# Designing a Minibinder Against an HU Domain-Containing Protein

The target is an HU domain-containing protein from Parabacteroides.

Target sequence: MAVKYRLVQRKDMSKDAAPDAKLFFAVSSSTGMCDTTQLCEIIADRSAATPGDVKLVLDGILYVLKQKLPDGQTVQVGDLGYFQAILGSKGADTEKDFSATLIKRRHILFRPGKQLVQLAQNLKTERYSTDTPATPPTGGGGEDDRPVIE

Starting binder sequence: SEEELERAEQSLVNYLTAKFANANTLEEGKAVLEEAKNRAGELPEPDSRKYVLIQFYYAVMQIANADDPEPAFSEEDIQELDDILLQMINQ

Here is the predicted structure of the unmutated complex.
């Protein structure tokens, strides 16, 4: 199957671009959402687990993440990938000058496992049909009002 | 062994990610990207090099695009980092 995309026009941000230059970019079009209820139903249908059993496992994964990530551990969730808490700080000239106030960024990161990396590399694309409803074009490099990432 | 290789891959990604998280300018970020290219190139398998760079790419984009109170990178900076990383990944 294919990830659908549409074209949007945005300002050319390259260093040598003319002041009014614009480029067309592909933006993925969402075809819907598989929500958690549907996720649980799909998994339950292929196993002996109920949808409630699946939800319990999902909640358990979150519980473990909330325990281990603050402890500084990277958490591998099967073949899905890795969750990691990371800090970003500004530098100090000496150890004595360092203060926790220099820690400016705190993130929870997800890194996909090898199967998801391969899935992403093999994604096919297809231009979205012009008969499908779309956000009207906006002047000067406007963007679609829909979420960019699904 | 495959287990030893996976451990080396994850150790390298963790190291590079932590280093990039402390980049506060575009030039510092680009220096980490260059180190990532060199360190990933030292891995024994070409697939491991690519995998490490892809995992690093996901980390970089999550950090750079985060809604931080004091962001280190402009949209223009983020686009440049993205271009460099994709070029490294695709060789």
């Amino acid at each position: 199957m294919a990830v659908k995309y549409r074209l949007v026009q945005r300002k050319d941000m390259s260093k040598d671009a003319a002041p009014d230059a614009k480029l067309f970019f592909a933006v993925s079009s969402s075809t819907g959402m598989c929500d958690t209820t549907q996720l649980c139903e799909i998994i339950a249908d292929r196993s002996a687990a109920t949808p409630g059993d699946v939800k319990l496992v999902l909640d358990g994964i979150l519980y473990v993440l909330k325990q281990k990530l603050p402890d500084g551990q990277t958490v591998q969730v099967g073949d899905l990938g890795y969750f990691q808490a990371i800090l970003g700080s500004k530098g100090a000239d000496t150890e004595k000058d360092f203060s926790a106030t220099l820690i400016k960024r705190r993130h929870i990161l997800f890194r996909p496992g090898k199967q998801l990396v391969q899935l992403a590399q093999n994604l096919k694309t297809e231009r979205y049909s012009t008969d499908t409803p779309a956000t009207p074009p906006t002047g000067g490099g406007g963007e679609d009002d829909r979420p960019v990432i699904e | 062994s495959e287990e030893e290789l996976e451990r080396a891959e994850q150790s390298l990604v963790n190291y590079l990610t932590a280093k990039f998280a402390n980049a506060n300018t575009l030039e510092e970020g680009k220096a980490v990207l260059e180190e990532a290219k060199n360190r990933a190139g030292e891995l024994p398998e070409p697939d491991s090099r690519k995998y490490v760079l892809i995992q690093f790419y996901y980390a970089v984009m999550q950090i750079a695009n985060a809604d931080d109170p004091e962001p280190a990178f402009s949209e223009e900076d983020i686009q440049e980092l993205d271009d460099i990383l994709l070029q490294m990944i695709n060789q």

Both the structures and the binding outcomes below are computed from modelled complexes of target and binder; none of them has been measured.

## 1. Round 1: N14->T and A72->V

The first round makes two substitutions in the starting design, N14->T in helix 1 and A72->V in a loop near the binder's end. Together they rank better than the start in predicted affinity, so both are carried forward and the pair becomes the running best.

In the starting model, the binder's N14 hydrogen-bonds to the target's R111. T14 keeps that bond, packs against Q84 and adds a hydrogen bond from its own backbone to Q84. At the other site, A72 only comes near the target's R105, whereas V72 packs against it. Valine's larger nonpolar side chain probably accounts for that extra contact.

The neighbours shift too. Binder T17 moves its packing from I86 to Q84, A21 now packs on I86, and D68 gains a hydrogen bond to H107, while N24 loses its packing on K90. The two substitutions arrive together, so the gain can't be assigned to either one.

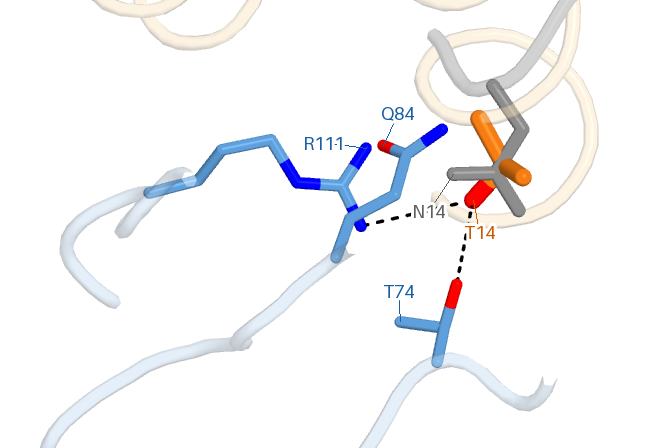
Close-up of N14->T, with the old side chain in gray, the new one in orange, and target residues T74, Q84 and R111 in blue. In every panel, a dashed line is a polar contact in that particular model; some don't hold up in repeat predictions, and the text doesn't count them.

## 2. Round 2: Q10->G, N22->H and A23->D

Three substitutions fall in or just after helix 1: Q10->G, N22->H and A23->D. Predicted affinity is far lower than for the running best, and none of the three is kept.

Before the change, the binder's Q10 packs on the target's Y82 and hydrogen-bonds to R111. N22 uses its side chain to hydrogen-bond to the backbone of S89, and A23 uses its own backbone to hydrogen-bond to R105. With the new residues, the model no longer places the binder reliably, so there are no new contacts to read. One likely contributor is G10, which has no side chain to replace what glutamine was doing. The separate effects of H22 and D23 remain unknown.

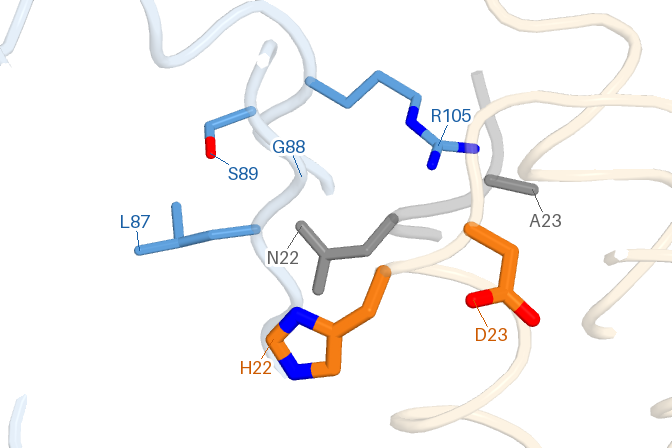
Close-up of N22->H and A23->D, with target residues L87, G88, S89 and R105.

## 3. Round 3: V13->A

This round has a single substitution, V13->A, in helix 1. It ranks better than the running best, and A13 is carried forward.

V13 packs on the target's R111, and so does A13. The listed contacts are therefore the same and don't explain the gain. A modest inference is that a smaller side chain suits the space beside R111. Because nothing else changes, the predicted improvement does belong to this position.

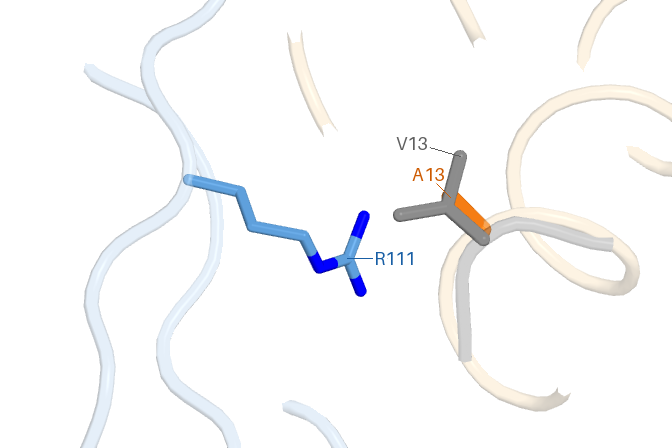
Close-up of V13->A, with target residue R111.

## 4. Round 4: N22->S and E42->Q

Here N22->S, near the end of helix 1, is paired with E42->Q in helix 2. The pair ranks level with the running best, which stays as it was.

N22 hydrogen-bonds through its side chain to the backbone of the target's S89. S22 gives up that bond and sits only loosely near L87, G88 and R105. Residue 42 has no steady contact with the target as either glutamate or glutamine. Losing the S89 bond therefore carries no visible net cost here, perhaps because serine is still a small, polar residue.

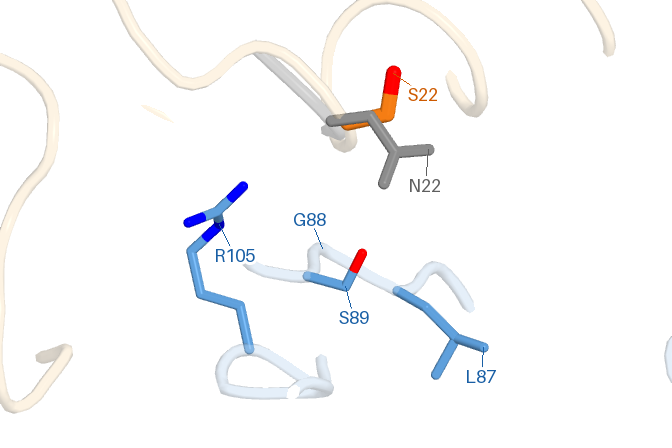
Close-up of N22->S, with target residues L87, G88, S89 and R105.

## 5. Round 5: A23->W, Q62->D and D68->Y

The substitutions are A23->W in the loop after helix 1, Q62->D in helix 3 and D68->Y in a later loop. The trio is expected to hurt binding badly, and the running best is unchanged.

In the running best, A23 makes its backbone hydrogen bond to the target's R105. Q62 packs on L109 and hydrogen-bonds through its side chain to the backbone of F110. D68 packs on R105 and hydrogen-bonds to H107. None of these contacts can be traced afterwards, since the new complex has no dependable placement. Replacing D68 with tyrosine removes a negative charge beside the positive R105, which may contribute, but the three changes can't be separated.

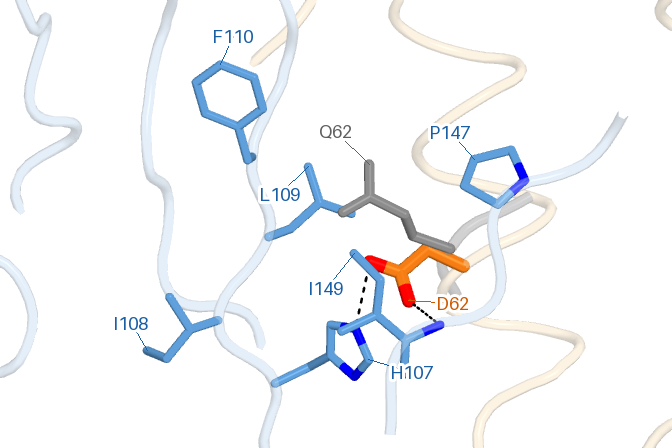
Close-up of Q62->D, with target residues H107, I108, L109, F110, P147 and I149.

## 6. Round 6: K50->R and Q62->M

Two helix 3 positions change: K50->R and Q62->M. The result ranks far worse than the running best, and neither substitution is kept.

K50 sits near the target's Q121 without firm contact, and R50 does the same with the same positive charge. The clearer change is at position 62. M62 still packs on L109 but loses the hydrogen bond to the backbone of F110, probably because methionine's nonpolar side chain is a poor substitute for glutamine's amide.

Losses appear elsewhere as well: Y51's hydrogen bond to the backbone of K114, A66's packing on H107 and V72's packing on R105.

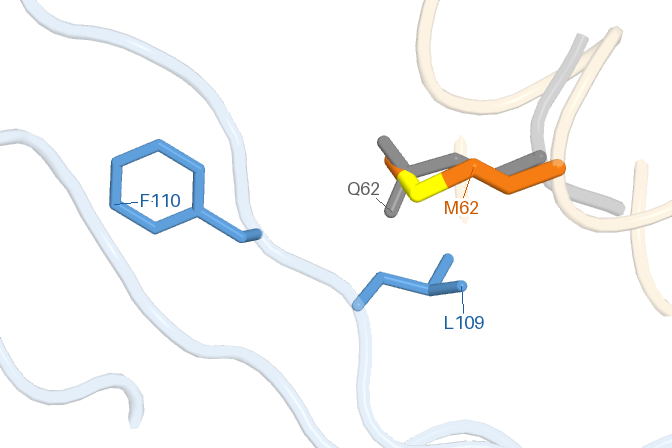
Close-up of Q62->M, with target residues L109 and F110.

## 7. Round 7: N22->Q, Y51->W and Q62->W

This round combines N22->Q in helix 1 with Y51->W and Q62->W in helix 3. Predicted affinity is lower than for the running best, so all three are set aside.

Q22 exchanges the hydrogen bond to the backbone of S89 for one to the backbone of L87. W51 keeps tyrosine's packing on the target's G113, K114 and V117 but loses its hydrogen bond to the backbone of K114. W62 likewise packs on L109 without the bond to F110.

Some packing is gained: T17 and A59 reach L109, and Y58 reaches V117. Against that, E6 loses its hydrogen bond to Y82, E9 its salt bridge with K114, and A13 its packing on R111. It may be that added aromatic bulk doesn't make up for the lost polar contacts.

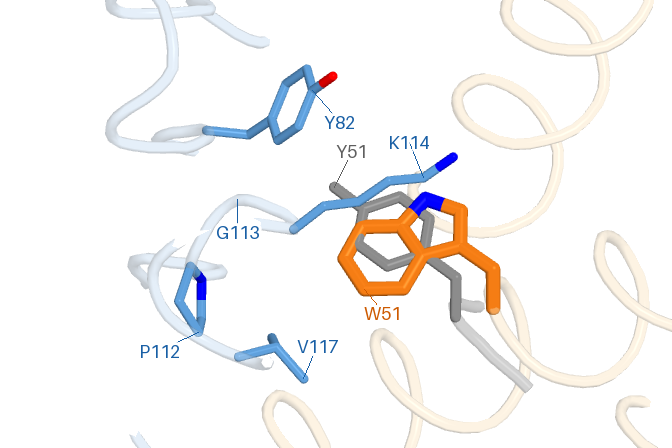
Close-up of Y51->W, with target residues Y82, P112, G113, K114 and V117.

## 8. Round 8: D77->E

The only substitution is D77->E in helix 4. It ranks about the same as the running best, which is retained.

Neither D77 nor E77 has a steady contact with the target, and both carry a negative charge, so a flat result is unsurprising. The model does show binder T14 gaining a hydrogen bond to the target's T74, with no clear benefit.

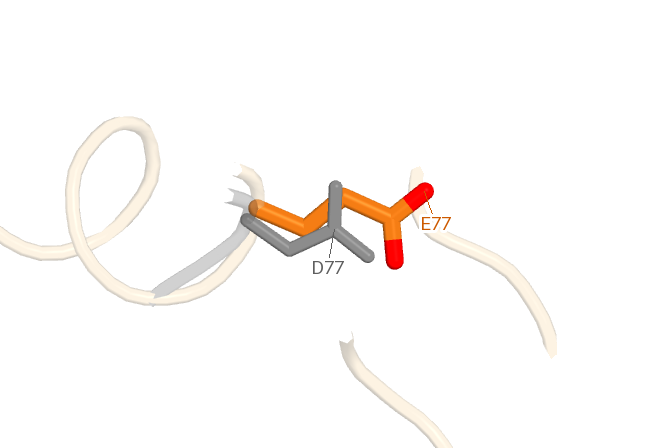
Close-up of D77->E, where no target residue is close enough to be drawn.

## 9. Round 9: A18->R, Y51->A and I63->P

A18->R in helix 1 joins Y51->A and I63->P in helix 3. This combination ranks far worse, and the running best stands.

A18 lies near the target's Q84, I86 and L87. Y51 packs on G113, K114 and V117 and hydrogen-bonds to the backbone of K114, while I63 packs on L109. After the changes, the model can't settle on a trustworthy arrangement. Alanine at 51 is probably too small to replace tyrosine's packing, though R18 and P63 may matter just as much.

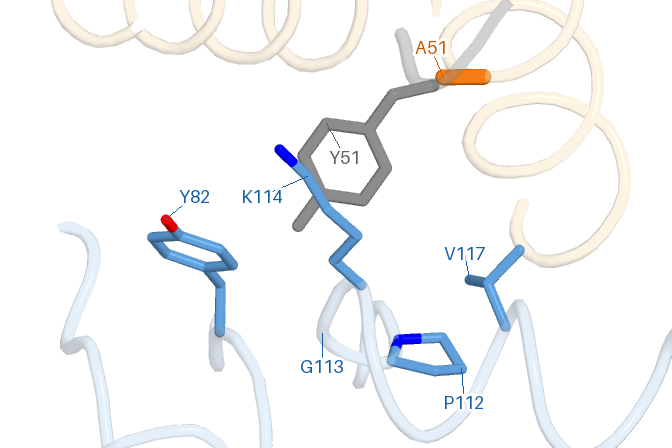
Close-up of Y51->A, with target residues Y82, P112, G113, K114 and V117.

## 10. Round 10: N24->F, E27->A and I54->T

The three substitutions are N24->F in the loop after helix 1, E27->A in helix 2 and I54->T in helix 3. Their predicted affinity is essentially unchanged, and the running best is not replaced.

N24 hydrogen-bonds to the backbone of the target's S89 and to R105. F24 swaps those bonds for packing across G88, S89, K90, K104 and R105. Position 27 has no steady contact either way, and T54 still packs on V117 as I54 did.

Elsewhere, I63 gains packing on R105 and E70 a salt bridge with K104, while D68 and V72 lose their packing on R105. The broad contact from phenylalanine's large ring may offset the lost hydrogen bonds.

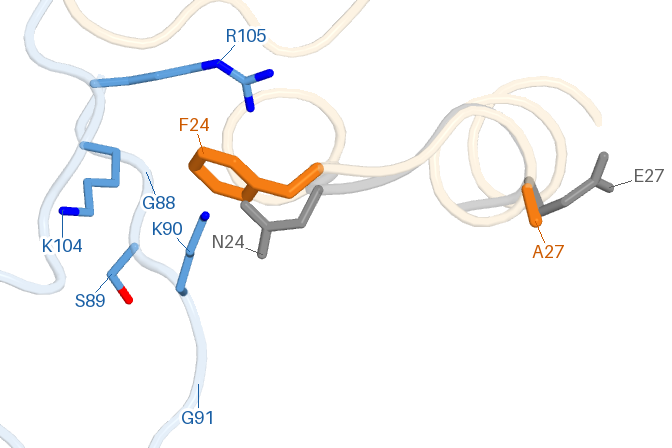
Close-up of N24->F and E27->A, with target residues G88, S89, K90, G91, K104 and R105.

## 11. Round 11: A21->V and Q55->E

A21->V in helix 1 is tested alongside Q55->E in helix 3. The pair is expected to hurt binding severely, and it is dropped.

V21 widens its packing from I86 to I86, L87 and G88, and its backbone hydrogen bond to R105 survives. Q55 had packed on the target's R111, hydrogen-bonded to it and bonded to the backbone of P112. E55 is merely close to R111, P112 and V117. Opposite charges at 55 and R111 might have looked promising, yet no salt bridge appears.

Contacts to R111 from Q10 and A13 also vanish, as does E6's bond to Y82. T17 gains a hydrogen bond to R111, I54 packs on Q121 and I63 on I86, but these gains don't rescue the ranking.

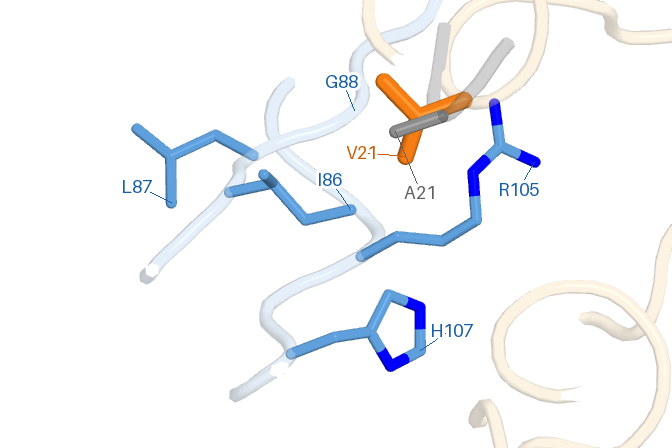
Close-up of A21->V, with target residues I86, L87, G88, R105 and H107.

## 12. Round 12: A23->R and Q55->M

This time A23->R, in the loop after helix 1, accompanies Q55->M in helix 3. Predicted affinity is far lower, so the running best remains.

R23 preserves the backbone hydrogen bond to the target's R105. M55, by contrast, loses glutamine's hydrogen bonds to R111 and to the backbone of P112, and only sits near those residues. Methionine's lack of polarity likely contributes, though R23 could also play a part.

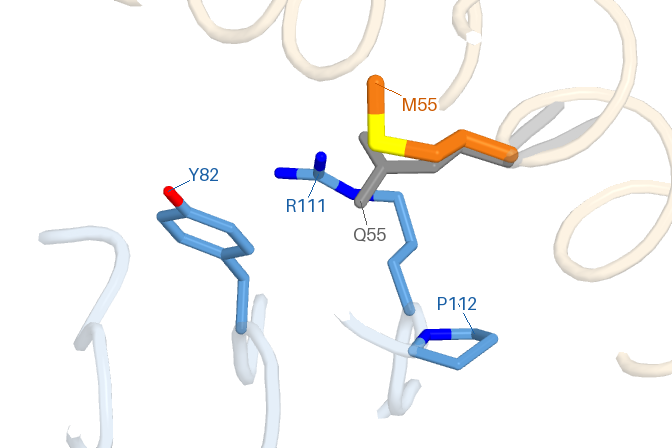
Close-up of Q55->M, with target residues Y82, R111 and P112.

## 13. Round 13: N24->H and Q55->R

N24->H in the loop and Q55->R in helix 3 are made together. They rank far worse than the running best, and neither is retained.

The contacts at stake are N24's hydrogen bonds to the backbone of S89 and to R105, and Q55's to R111 and the backbone of P112. The new model gives no reliable position for either replacement. Arginine at 55 would bring a second positive charge towards R111, a plausible source of repulsion, but H24 can't be ruled out.

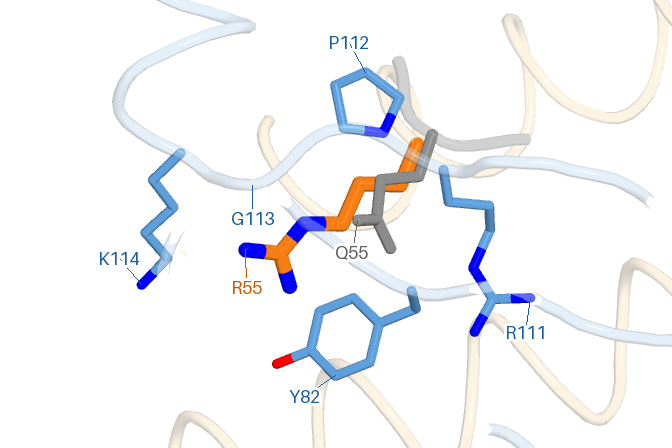
Close-up of Q55->R, with target residues Y82, R111, P112, G113 and K114.

## 14. Round 14: N22->S, G41->A and Y57->R

N22->S returns, now with G41->A in helix 2 and Y57->R in helix 3. The trio ranks better than the running best, and all three substitutions are carried forward.

As in round 4, S22 loses the hydrogen bond to the backbone of S89 and lies loosely near L87, G88 and R105. Positions 41 and 57 have no steady target contact before or after. The gains appear elsewhere: T14 hydrogen-bonds to T74, and A59 packs on R111.

These contacts don't fully explain the improvement. T14's bond to T74 also appeared in round 8 without a better ranking, and no round isolates G41->A or Y57->R.

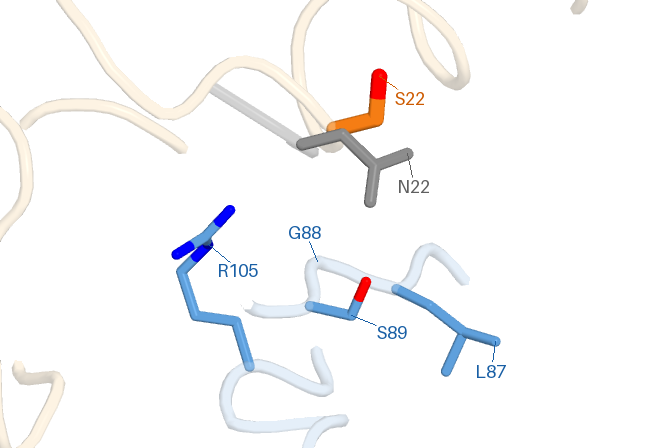
Close-up of N22->S, with target residues L87, G88, S89 and R105.

## 15. Round 15: A13->W

Position 13 in helix 1 is revisited with one substitution, A13->W. It ranks far worse than the running best and is not kept.

W13 still packs on the target's R111, as A13 did. Around it, however, Q10 loses its hydrogen bond to R111, and T14 loses both its bond to T74 and its backbone bond to Q84. T17 gains packing on I86. Tryptophan's bulk probably disturbs this closely packed stretch of helix 1.

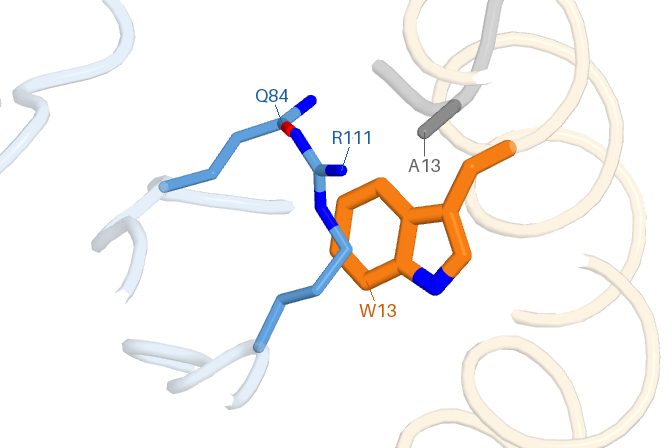
Close-up of A13->W, with target residues Q84 and R111.

## The overall best design

The best design is the one reached in round 14. It carries N14->T, A72->V, V13->A, N22->S, G41->A and Y57->R, and its predicted affinity is far higher than that of the start.

Final binder sequence: SEEELERAEQSLATYLTAKFASANTLEEGKAVLEEAKNRAAELPEPDSRKYVLIQFRYAVMQIANADDPEPVFSEEDIQELDDILLQMINQ

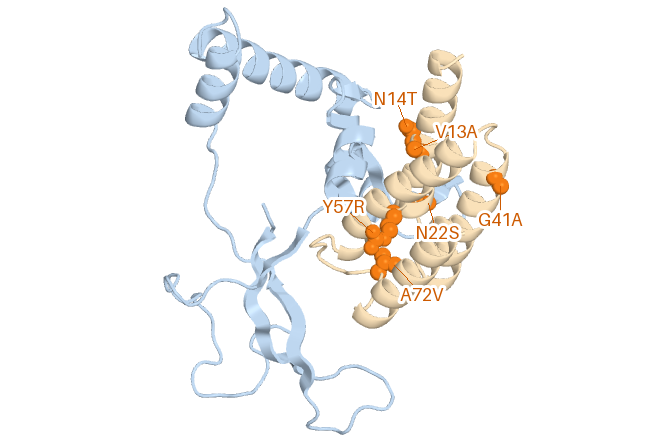
The whole final complex, with the target in pale blue, the binder in pale orange, and the side chains that differ from the start as orange spheres.

## What this target wants from a binder

The predictions favor a polar, closely fitted helix 1 and helix 3 around the target's R111. Q10, T14 and Q55 hydrogen-bond to it, while A13 and A59 pack on it. Position 13 gives the cleanest lesson: alanine ranks above valine, and tryptophan falls far below alanine, so keep it small.

Glutamine looks best at 55 and 62. Glutamate, methionine and arginine at 55, and aspartate, methionine and tryptophan at 62, all appear in losing rounds, though always with other substitutions. Y51 combines aromatic packing with a hydrogen bond near K114; tryptophan and alanine there also came in losing combinations. E9 supplies a negative charge to K114, but that position was never varied.

Around R105, the final model uses backbone bonds from A21 and A23, a side-chain bond from N24, and packing from D68 and V72. Substitutions at 23 appear only in losing rounds, even when the backbone bond survives, so caution is sensible there. Position 24 is less settled: phenylalanine came in a level round, histidine in a poor one. Position 22 accepts serine, while histidine and glutamine appeared in losing groups.

For the nonpolar patches, I54 packs on V117 and I63 on L109. Threonine at 54 came in a level round. Positions without steady target contact, such as 42 and 77, tolerated conservative changes.

Above all, avoid bulk at 13, and be wary of trading the glutamines at 55 and 62 for residues that keep nearby packing but lose the hydrogen bonds.